# Mutating a minibinder against a glycosyltransferase 2-like protein

The target is a glycosyltransferase 2-like domain-containing protein from Thermoprotei.

Target sequence: MRKICVYGTVYNNVPTVEESIKSVWKPEYEIVIVDNYSTDGTWEKLLGLRKEYNLRAYRYRCSRGLGRNIALHMCPENSITAYFDLDTRYNYAYHKIIEASQAYGSMSAPGLVVVEKEFALRRGE

Starting binder sequence: QKPEELFNNFILQVPAEYIADPPKKPSDEKFYEEVVDRMIEIHGRAFLELKKRGYKKMSLEEIQKIKEKANQELQEVLEKARKEQ

Modelled complex:
């Protein structure tokens, strides 16, 4: 089974960031988040969540698209990568799609792209 | 186009309301779960058929036909689901 890397980018979403992370978290997932130098407490909250959620957090001054791409690049080689928005709470289907990708390969939904890392890089995600 | 490109572009599309925001009611949650499971099953069977037959040895027409059939079944599931909501 491939490693799972859940990734996203964020700017000033302190009201929703923790709930979004909880909704996509599983003990076997690695979570990678790029913060675009938030000023509302988002960064401090990410730092506080690192141990509990196996979360790696980085800061870059970047566009949303670039931040997403940076986070994707930090996912392990040969991982299955799944994008998420830090202002959204995901349900059970997010995890079902990730689980299915181990057997069936790449899967996608609006706002969620679950693909092998090498395929995601070719798509420019 | 190469067969592997057609295979790599065979990606399951699930509407956002099925993967984000909680269902409106507990009964709606089970309904949404069943729809997603059906979609995964349809896509997964087509994906495994392409993998088992060896999509690299198949004509582009054969690959496209399998993908189109699966996509049509997926749309029927979603249309039925919308009517039952």
């Amino acid at each position: 089974m491939r490693k799972i890397c859940v990734y996203g980018t964020v700017y000033n979403n302190v009201p929703t960031v923790e709930e979004s992370i909880k909704s996509v978290w599983k003990p076997e997932y690695e979570i990678v988040i790029v913060d675009n130098y938030s000023t509302d407490g988002t960064w401090e909250k990410l730092l506080g969540l690192r141990k509990e959620y196996n979360l790696r957090a980085y800061r870059y001054r970047c566009s949303r698209g670039l931040g997403r791409n940076i986070a994707l690049h930090m996912c392990p080689e040969n991982s299955i990568t799944a994008y998420f928005d830090l202002d959204t709470r995901y349900n059970y289907a997010y995890h079902k799609i990730i689980e299915a990708s181990q057997a069936y390969g790449s899967m996608s939904a609006p706002g969620l792209v679950v693909v092998e890392k090498e395929f995601a890089l070719r798509r420019g995600e | 186009q190469k067969p592997e490109e057609l295979f790599n572009n065979f990606i399951l599309q699930v509407p956002a309301e099925y993967i984000a925001d909680p269902p409106k009611k507990p009964s709606d949650e089970k309904f949404y779960e069943e729809v997603v499971d059906r979609m995964i099953e349809i896509h997964g069977r087509a994906f495994l058929e392409l993998k088992k037959r060896g999509y690299k040895k198949m004509s582009l027409e054969e690959i496209q036909k399998i993908k189109e059939k699966a996509n049509q079944e997926l749309q029927e599931v979603l249309e039925k689901a919308r009517k039952e909501q």

All structures and outcomes here are computed predictions, and none has been measured in an experiment.

## Round 1

Q: Binder Pro15 grazes target Pro110, while binder Ile40, in helix 2, rests against target Lys96, Ala100 and Tyr104. What does Pro15→Phe + Ile40→Glu do?

A: The pair is predicted to diminish binding sharply, and the binder can no longer be placed reliably. Pushing a charge into a largely nonpolar contact is a likely cause, though the loss of proline may also matter.

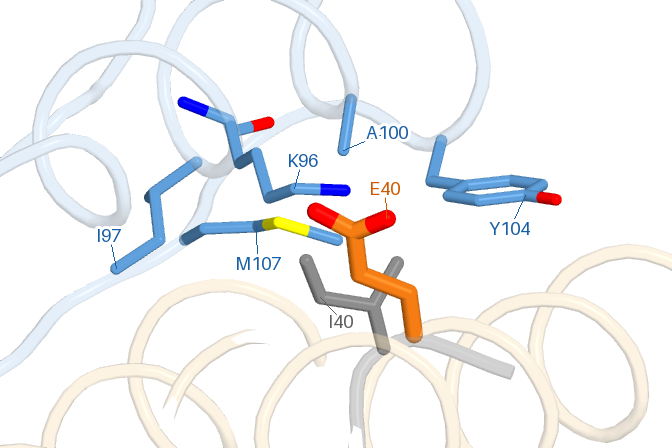
Ile40→Glu overlaid on the earlier pose, with the old side chain gray, the new one orange, and target Lys96, Ile97, Ala100, Tyr104 and Met107 blue. The close-ups each come from a single predicted structure, whose polar contacts are dashed; the text goes by what most predictions agree on, which may be fewer bonds.

## Round 2

Q: How does Asn9→Asp + Phe10→Met fare, given that binder Asn9 has no lasting target contact and Phe10 only brushes target Ser106?

A: It ranks worse, so the starting design remains the template for further mutations. Asp9 finds no partner, and Met10 skims target Ser108. Hydrogen bonds to target Asn91 appear, but binder Ile11 and Val14 leave target Met107 and Ile97, respectively, and that lost nonpolar contact may outweigh the gains.

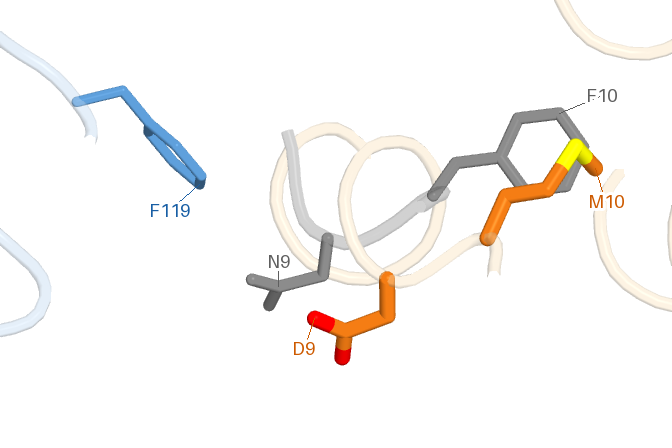
Asn9→Asp + Phe10→Met, shown with target Phe119.

## Round 3

Q: The binder's loop residue Asp21 forms a backbone-to-backbone hydrogen bond with target Arg89. What follows from Asp21→Ala?

A: The modelled interface improves, and this variant becomes the template. Ala21 only grazes target Arg89 and Asn91, and binder Glu33 loses its backbone hydrogen bond to target Tyr92. The contacts do not explain the gain, though shedding a carboxylate may lower the cost of displacing water here.

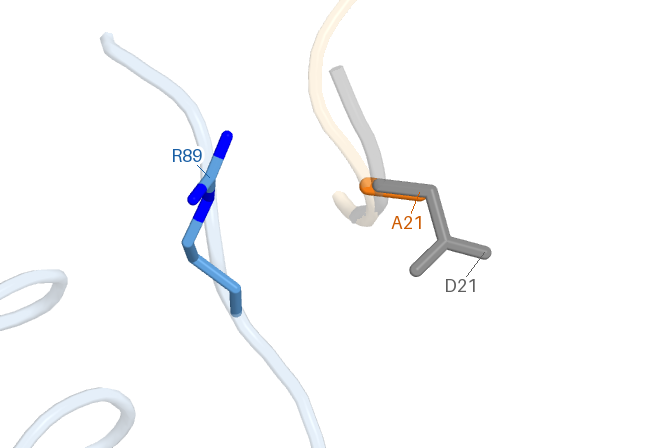
Asp21→Ala beside target Arg89.

## Round 4

Q: Binder Leu12 pairs its backbone with target Ser106 and Ser108 and leans on Met107. Binder Ile40 meets target Lys96, Ala100 and Tyr104. What about Leu12→Phe + Ile40→Val?

A: This ranks far worse, and the binder shifts. Phe12 keeps only the bond to target Ser108, while Val40 moves to target Met107. Both mutations preserve hydrophobicity, which suggests that shape matters at one or both positions.

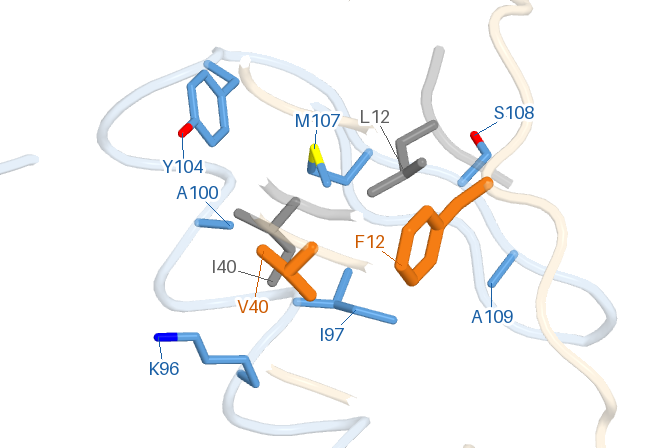
Leu12→Phe + Ile40→Val among target Lys96, Ala100, Tyr104, Met107 and Ser108.

## Round 5

Q: The backbone of binder Tyr18 hydrogen-bonds to target Asn91, and binder Leu48 lies against target Tyr104. What comes of Tyr18→Leu + Leu48→Asn?

A: The ranking is essentially unchanged, and the template stays. Leu18 keeps the backbone bond, which presumably needs no aromatic ring. Asn48 has only faint contact with target Tyr104, a loss perhaps offset by binder Ile19 reaching target Tyr94.

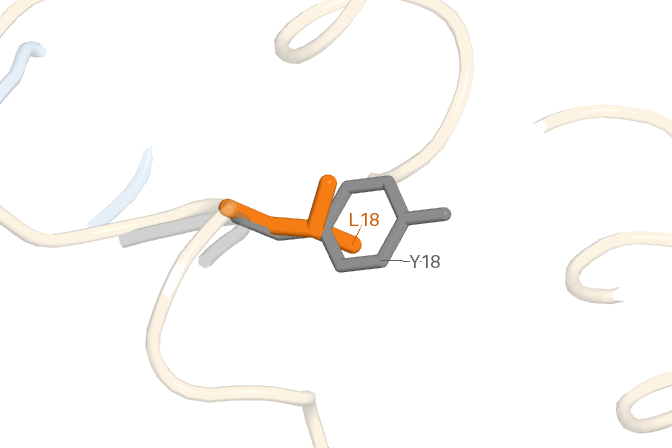
Tyr18→Leu, with no target residue near enough to draw.

## Round 6

Q: Binder Ile11 nestles against target Ser106, Met107 and Phe119, and binder Tyr18 bonds through its backbone to target Asn91. How does Ile11→Leu + Tyr18→Arg compare?

A: The modelled interface deteriorates severely, leaving no dependable binding arrangement. Leucine's different branching may fit poorly, or arginine's charge may disturb the loop, but this round cannot separate the two.

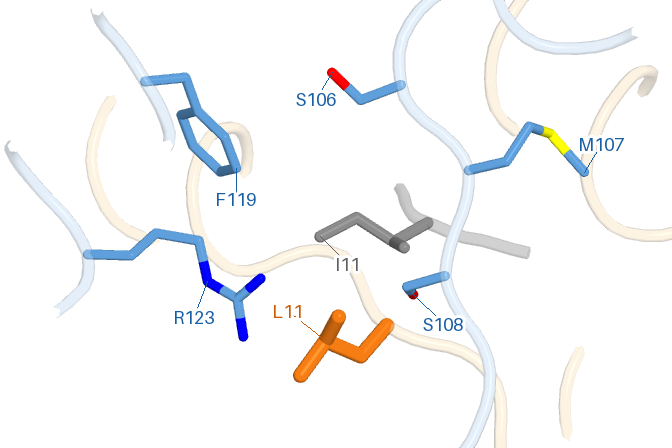
Ile11→Leu with target Ser106, Met107, Ser108, Phe119 and Arg123.

## Round 7

Q: Binder Ala20 touches target Tyr90, and binder Phe47 covers target Tyr104 and Gly105. What is the effect of Ala20→Lys + Phe47→Tyr?

A: The pair is predicted to boost binding, and both mutations enter the template. Lys20 forms a salt bridge with target Asp85, lies along target Thr88, Tyr90 and Gly111, and hydrogen-bonds to the backbone of target Pro110. Tyr47 retains phenylalanine's contacts. Lysine, long enough to carry its charge to the acid, seems the likelier contributor, although it is not tested alone.

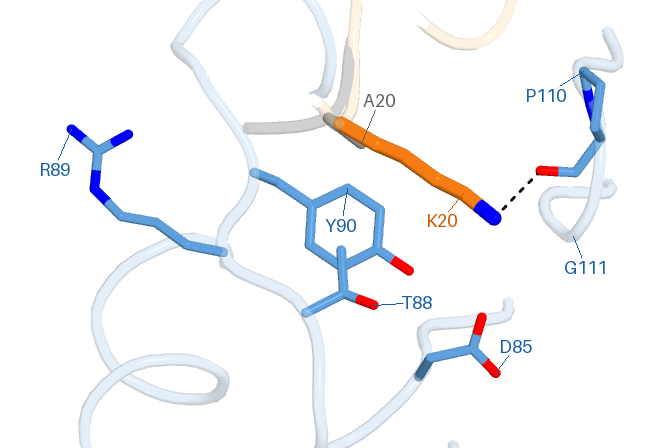
Ala20→Lys with target Asp85, Thr88, Tyr90, Pro110 and Gly111.

## Round 8

Q: Binder Phe10 skims target Ser106, while binder Val14 contacts target Ile97 and pairs its backbone with target Ser108. Where does Phe10→Leu + Val14→Asp lead?

A: It is computed to be highly unfavorable, and no trustworthy placement emerges. A plausible cause is that aspartate must give up water next to nonpolar target Ile97, though Leu10 may contribute.

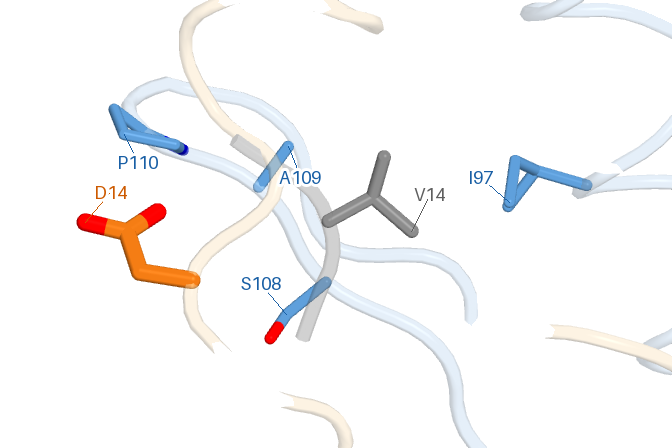
Val14→Asp overlaid on the earlier pose, near target Ile97, Ser108, Ala109 and Pro110.

## Round 9

Q: In the binder's helix 2, Glu33 lies against target Tyr92 and Lys96, and Ile40 against target Lys96, Ala100 and Tyr104. What happens with Glu33→Asp + Ile40→His?

A: The variant ranks far worse, with its position on the target uncertain. Histidine's flat, polar ring may be a poor substitute for isoleucine on this target helix, and the shorter aspartate may lose reach.

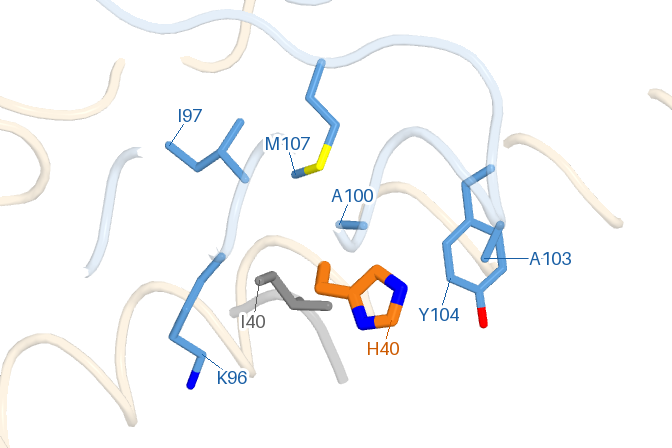
Ile40→His with target Lys96, Ile97, Ala100 and Tyr104.

## Round 10

Q: Binder Glu29 and Tyr32 lightly touch target Tyr92 and Asn91, respectively. How does Glu29→Val + Tyr32→Gln turn out?

A: Predicted binding stays about level, and neither mutation is kept. The new residues make no persistent target contact. Binder Ala21 gains a backbone bond with target Arg89, while some contact with target Lys96 and Gly111 disappears. Both positions appear peripheral.

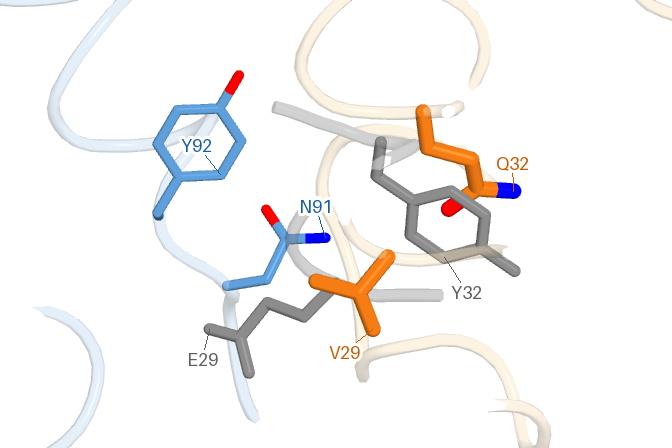
Glu29→Val + Tyr32→Gln with target Asn91 and Tyr92.

## Round 11

Q: Binder Ile19 sits among target Tyr90, Ala93, Tyr94 and Ile97, its backbone paired with target Asn91. Binder Gly44 just reaches target Tyr104. What does Ile19→Met + Gly44→Arg bring?

A: The modelled interface deteriorates greatly. Met19 keeps the backbone bond but trades target Tyr90 and Tyr94 for Leu112, and Arg44 settles against target Tyr104. Contacts form near the binder's N terminus, while its Ile11 and Leu12 lose their hold on target Ser106. Flexible methionine may anchor the loop less well, or bulky arginine may displace it.

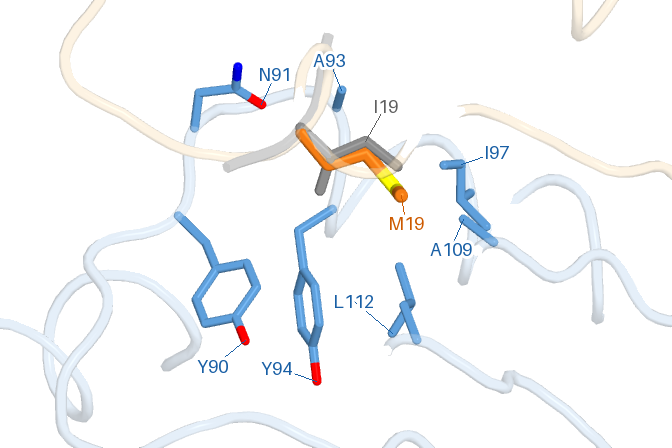
Ile19→Met among target Tyr90, Ala93, Tyr94, Ile97 and Leu112.

## Round 12

Q: Binder Glu33 contacts target Tyr92 and Lys96, and binder Val36 contacts target Ala93 and Lys96. What results from Glu33→Met + Val36→Glu?

A: Together they are predicted to diminish binding steeply, and no credible bound arrangement remains. Despite the nearby lysine, glutamate may be too large and polar for the space beside target Ala93. The share due to Met33 is unknown.

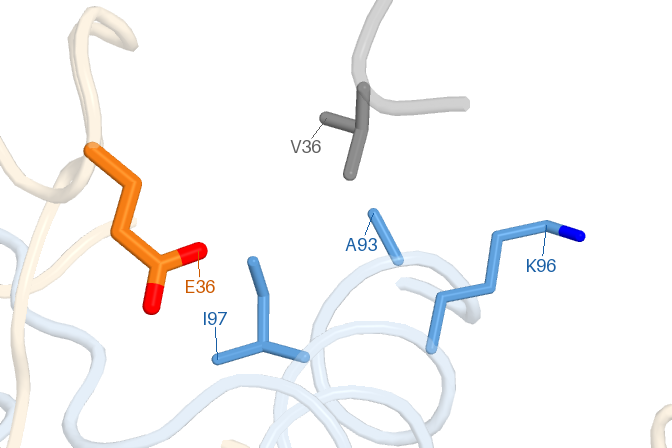
Val36→Glu overlaid on the earlier pose, with target Ala93, Lys96 and Ile97.

## Round 13

Q: Binder Lys20 bridges to target Asp85 and contacts target Thr88, Tyr90, Pro110 and Gly111. Binder Val36 meets target Ala93 and Lys96. How does Lys20→Gln + Val36→Ala rank?

A: It ranks far worse. Gln20 still touches target Thr88 and Tyr90 but lacks the salt bridge and the bond to target Pro110. Ala36 keeps valine's partners, while the binder loop loses contacts at target Ser106 and Met107. Both the missing charge and alanine's smaller surface could contribute.

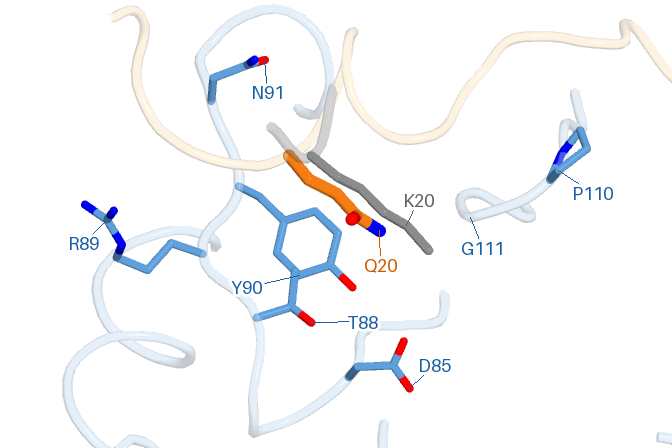
Lys20→Gln with target Asp85, Thr88, Tyr90 and Pro110.

## Round 14

Q: Binder Val14 leans on target Ile97 and shares a backbone hydrogen bond with target Ser108. What does Val14→Asn do on its own?

A: The mutation is computed to be strongly unfavorable. Asn14 bonds to the backbone of target Ser108 and touches Ala109 in place of Ile97, while binder Leu12 loses its contacts with target Ser106, Met107 and Ser108. Along with the aspartate in round 8, this suggests that a nonpolar residue here keeps the loop aligned.

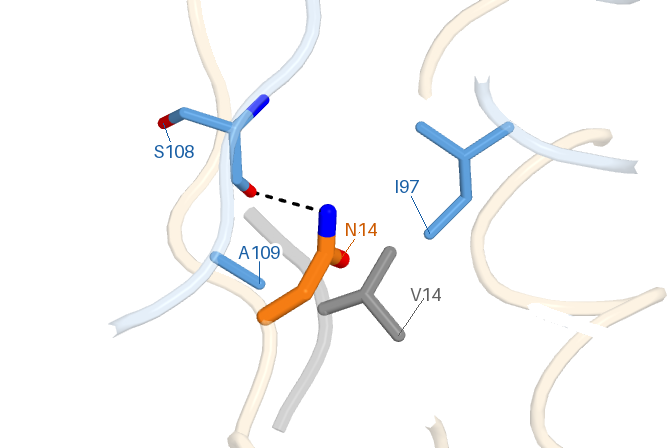
Val14→Asn beside target Ile97, Ser108 and Ala109.

## Round 15

Q: Binder Gln13 brushes target Ser108, and binder Tyr47 lies over target Tyr104 and Gly105. What follows from Gln13→Asn + Tyr47→Lys?

A: The modelled interface improves, and the template takes both mutations. Asn13 grazes target Pro110, and Lys47 hydrogen-bonds to the backbone of target Ser106. Binder Ile11 and Leu12 leave that serine and gain contact with target Ser108 and Ile97, respectively, while binder Val36 reaches target Tyr92. The benefit may come from lysine's bond, the resettled loop or both.

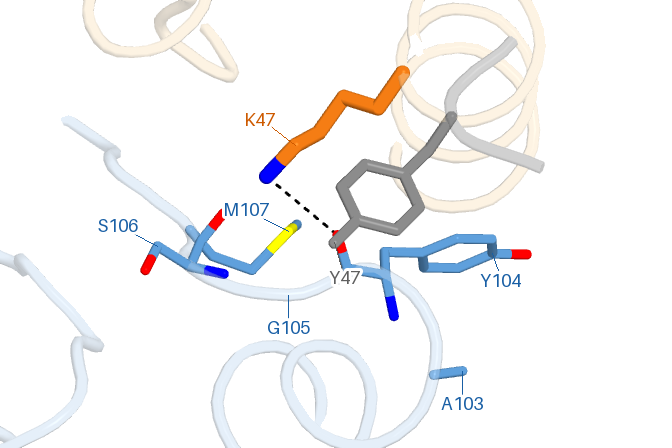
Tyr47→Lys with target Tyr104, Gly105, Ser106 and Met107.

## Round 16

Q: Binder Val36 now rests against target Tyr92 and Ala93. What is the effect of Val36→Ser?

A: This single mutation is predicted to diminish binding greatly. Ser36 keeps target Tyr92 but loses Ala93, and farther along the helix, binder Leu48 and Lys51 release target Tyr104. Since the glutamate and alanine variants also fare poorly, valine's compact nonpolar bulk probably helps seat the helix.

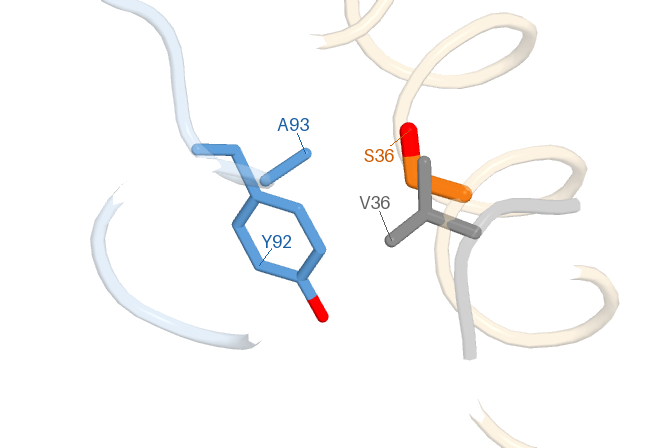
Val36→Ser beside target Tyr92 and Ala93.

## Round 17

Q: Binder Leu12 touches target Ile97 and pairs its backbone with target Ser108. Binder Asp37 lies against target Tyr92 and hydrogen-bonds to it. How does Leu12→Met + Asp37→Asn fare?

A: It ranks worse. Both positions keep their contacts, and Met12 adds target Met107. However, binder Val36 loses target Tyr92, and binder Lys51 loses its bond to the backbone of target Tyr104. A loosened helix may cost more than the loop gains.

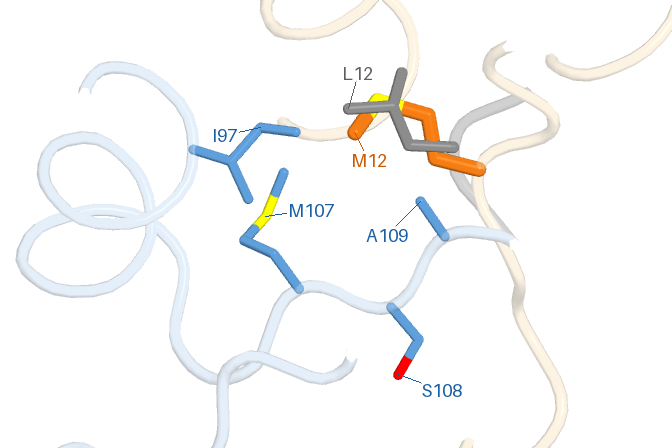
Leu12→Met with target Ile97, Met107, Ser108 and Ala109.

## Round 18

Q: Binder Phe10 makes glancing contact with target Ser108, as binder Tyr18 does with target Asn91 and Ala93. What about Phe10→Trp + Tyr18→Arg?

A: The pair is computed to be unfavorable. Both new side chains stay at the fringe, with Arg18 also skimming target Tyr92. Binder Ile11 gains target Ala109, and binder Lys51 loses its bond to target Tyr104. These small changes offer no clear explanation.

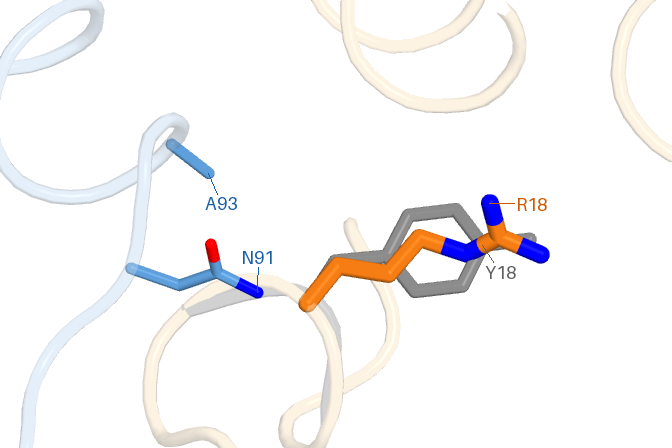
Tyr18→Arg near target Asn91 and Ala93.

## Round 19

Q: Binder Pro22 lightly contacts target Arg89 and Asn91, and binder Pro23 just reaches the latter. What comes of Pro22→Val + Pro23→Ala?

A: The modelled interface deteriorates. Val22 grazes target Arg89, and Ala23 has no stable partner. Despite new contacts near the binder's N terminus, its Leu12 and Ile19 lose their backbone bonds with target Ser108 and Asn91. The rigid prolines may help hold the loop in shape.

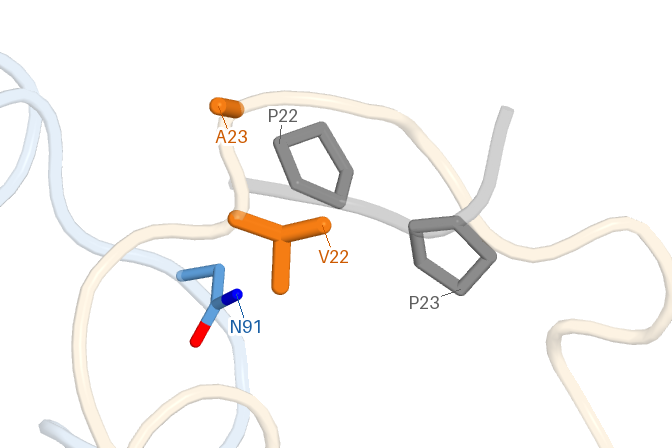
Pro22→Val + Pro23→Ala near target Asn91, with the old binder overlaid on the new pose.

## The final design and what this target wants

The best design is the template from round 15, which ranks far better than the start and has a confidently predicted interface. Relative to the start, it carries Gln13→Asn + Ala20→Lys + Asp21→Ala + Phe47→Lys.

Final sequence: QKPEELFNNFILNVPAEYIKAPPKKPSDEKFYEEVVDRMIEIHGRAKLELKKRGYKKMSLEEIQKIKEKANQELQEVLEKARKEQ

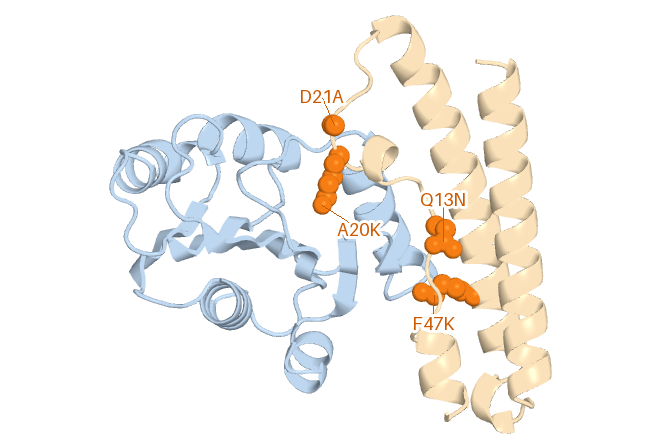
The final complex, with the target pale blue, the binder pale orange and the side chains that differ from the start as orange spheres.

The predictions favor a binder that engages this target with both a loop and a helix. In the loop, the backbones of binder residues 12, 19 and 21 pair with target Ser108, Asn91 and Arg89, while nonpolar Leu12 and Ile19 gather around target Ile97. Valine is preferred to a polar residue at binder position 14, and alanine to aspartate at 21. A long, positive side chain at 20 appears to suit target Asp85, though that evidence comes from paired mutations.

On the binder's helix, the predictions favor branched, nonpolar Val36 and Ile40 against the target helix bearing Tyr92, Ala93, Lys96 and Ile97. Binder position 47 need not be aromatic, since lysine there, introduced together with Asn13, can bond to the backbone of target Ser106.

The clearest things to avoid are polar side chains at binder positions 14 and 36, each computed to be very costly alone. Paired mutations also argue against replacing the binder's Ile11, Ile19, Lys20, Ile40 or prolines 22 and 23, even with residues of similar chemistry. Binder positions 29, 32 and 48 appear more tolerant.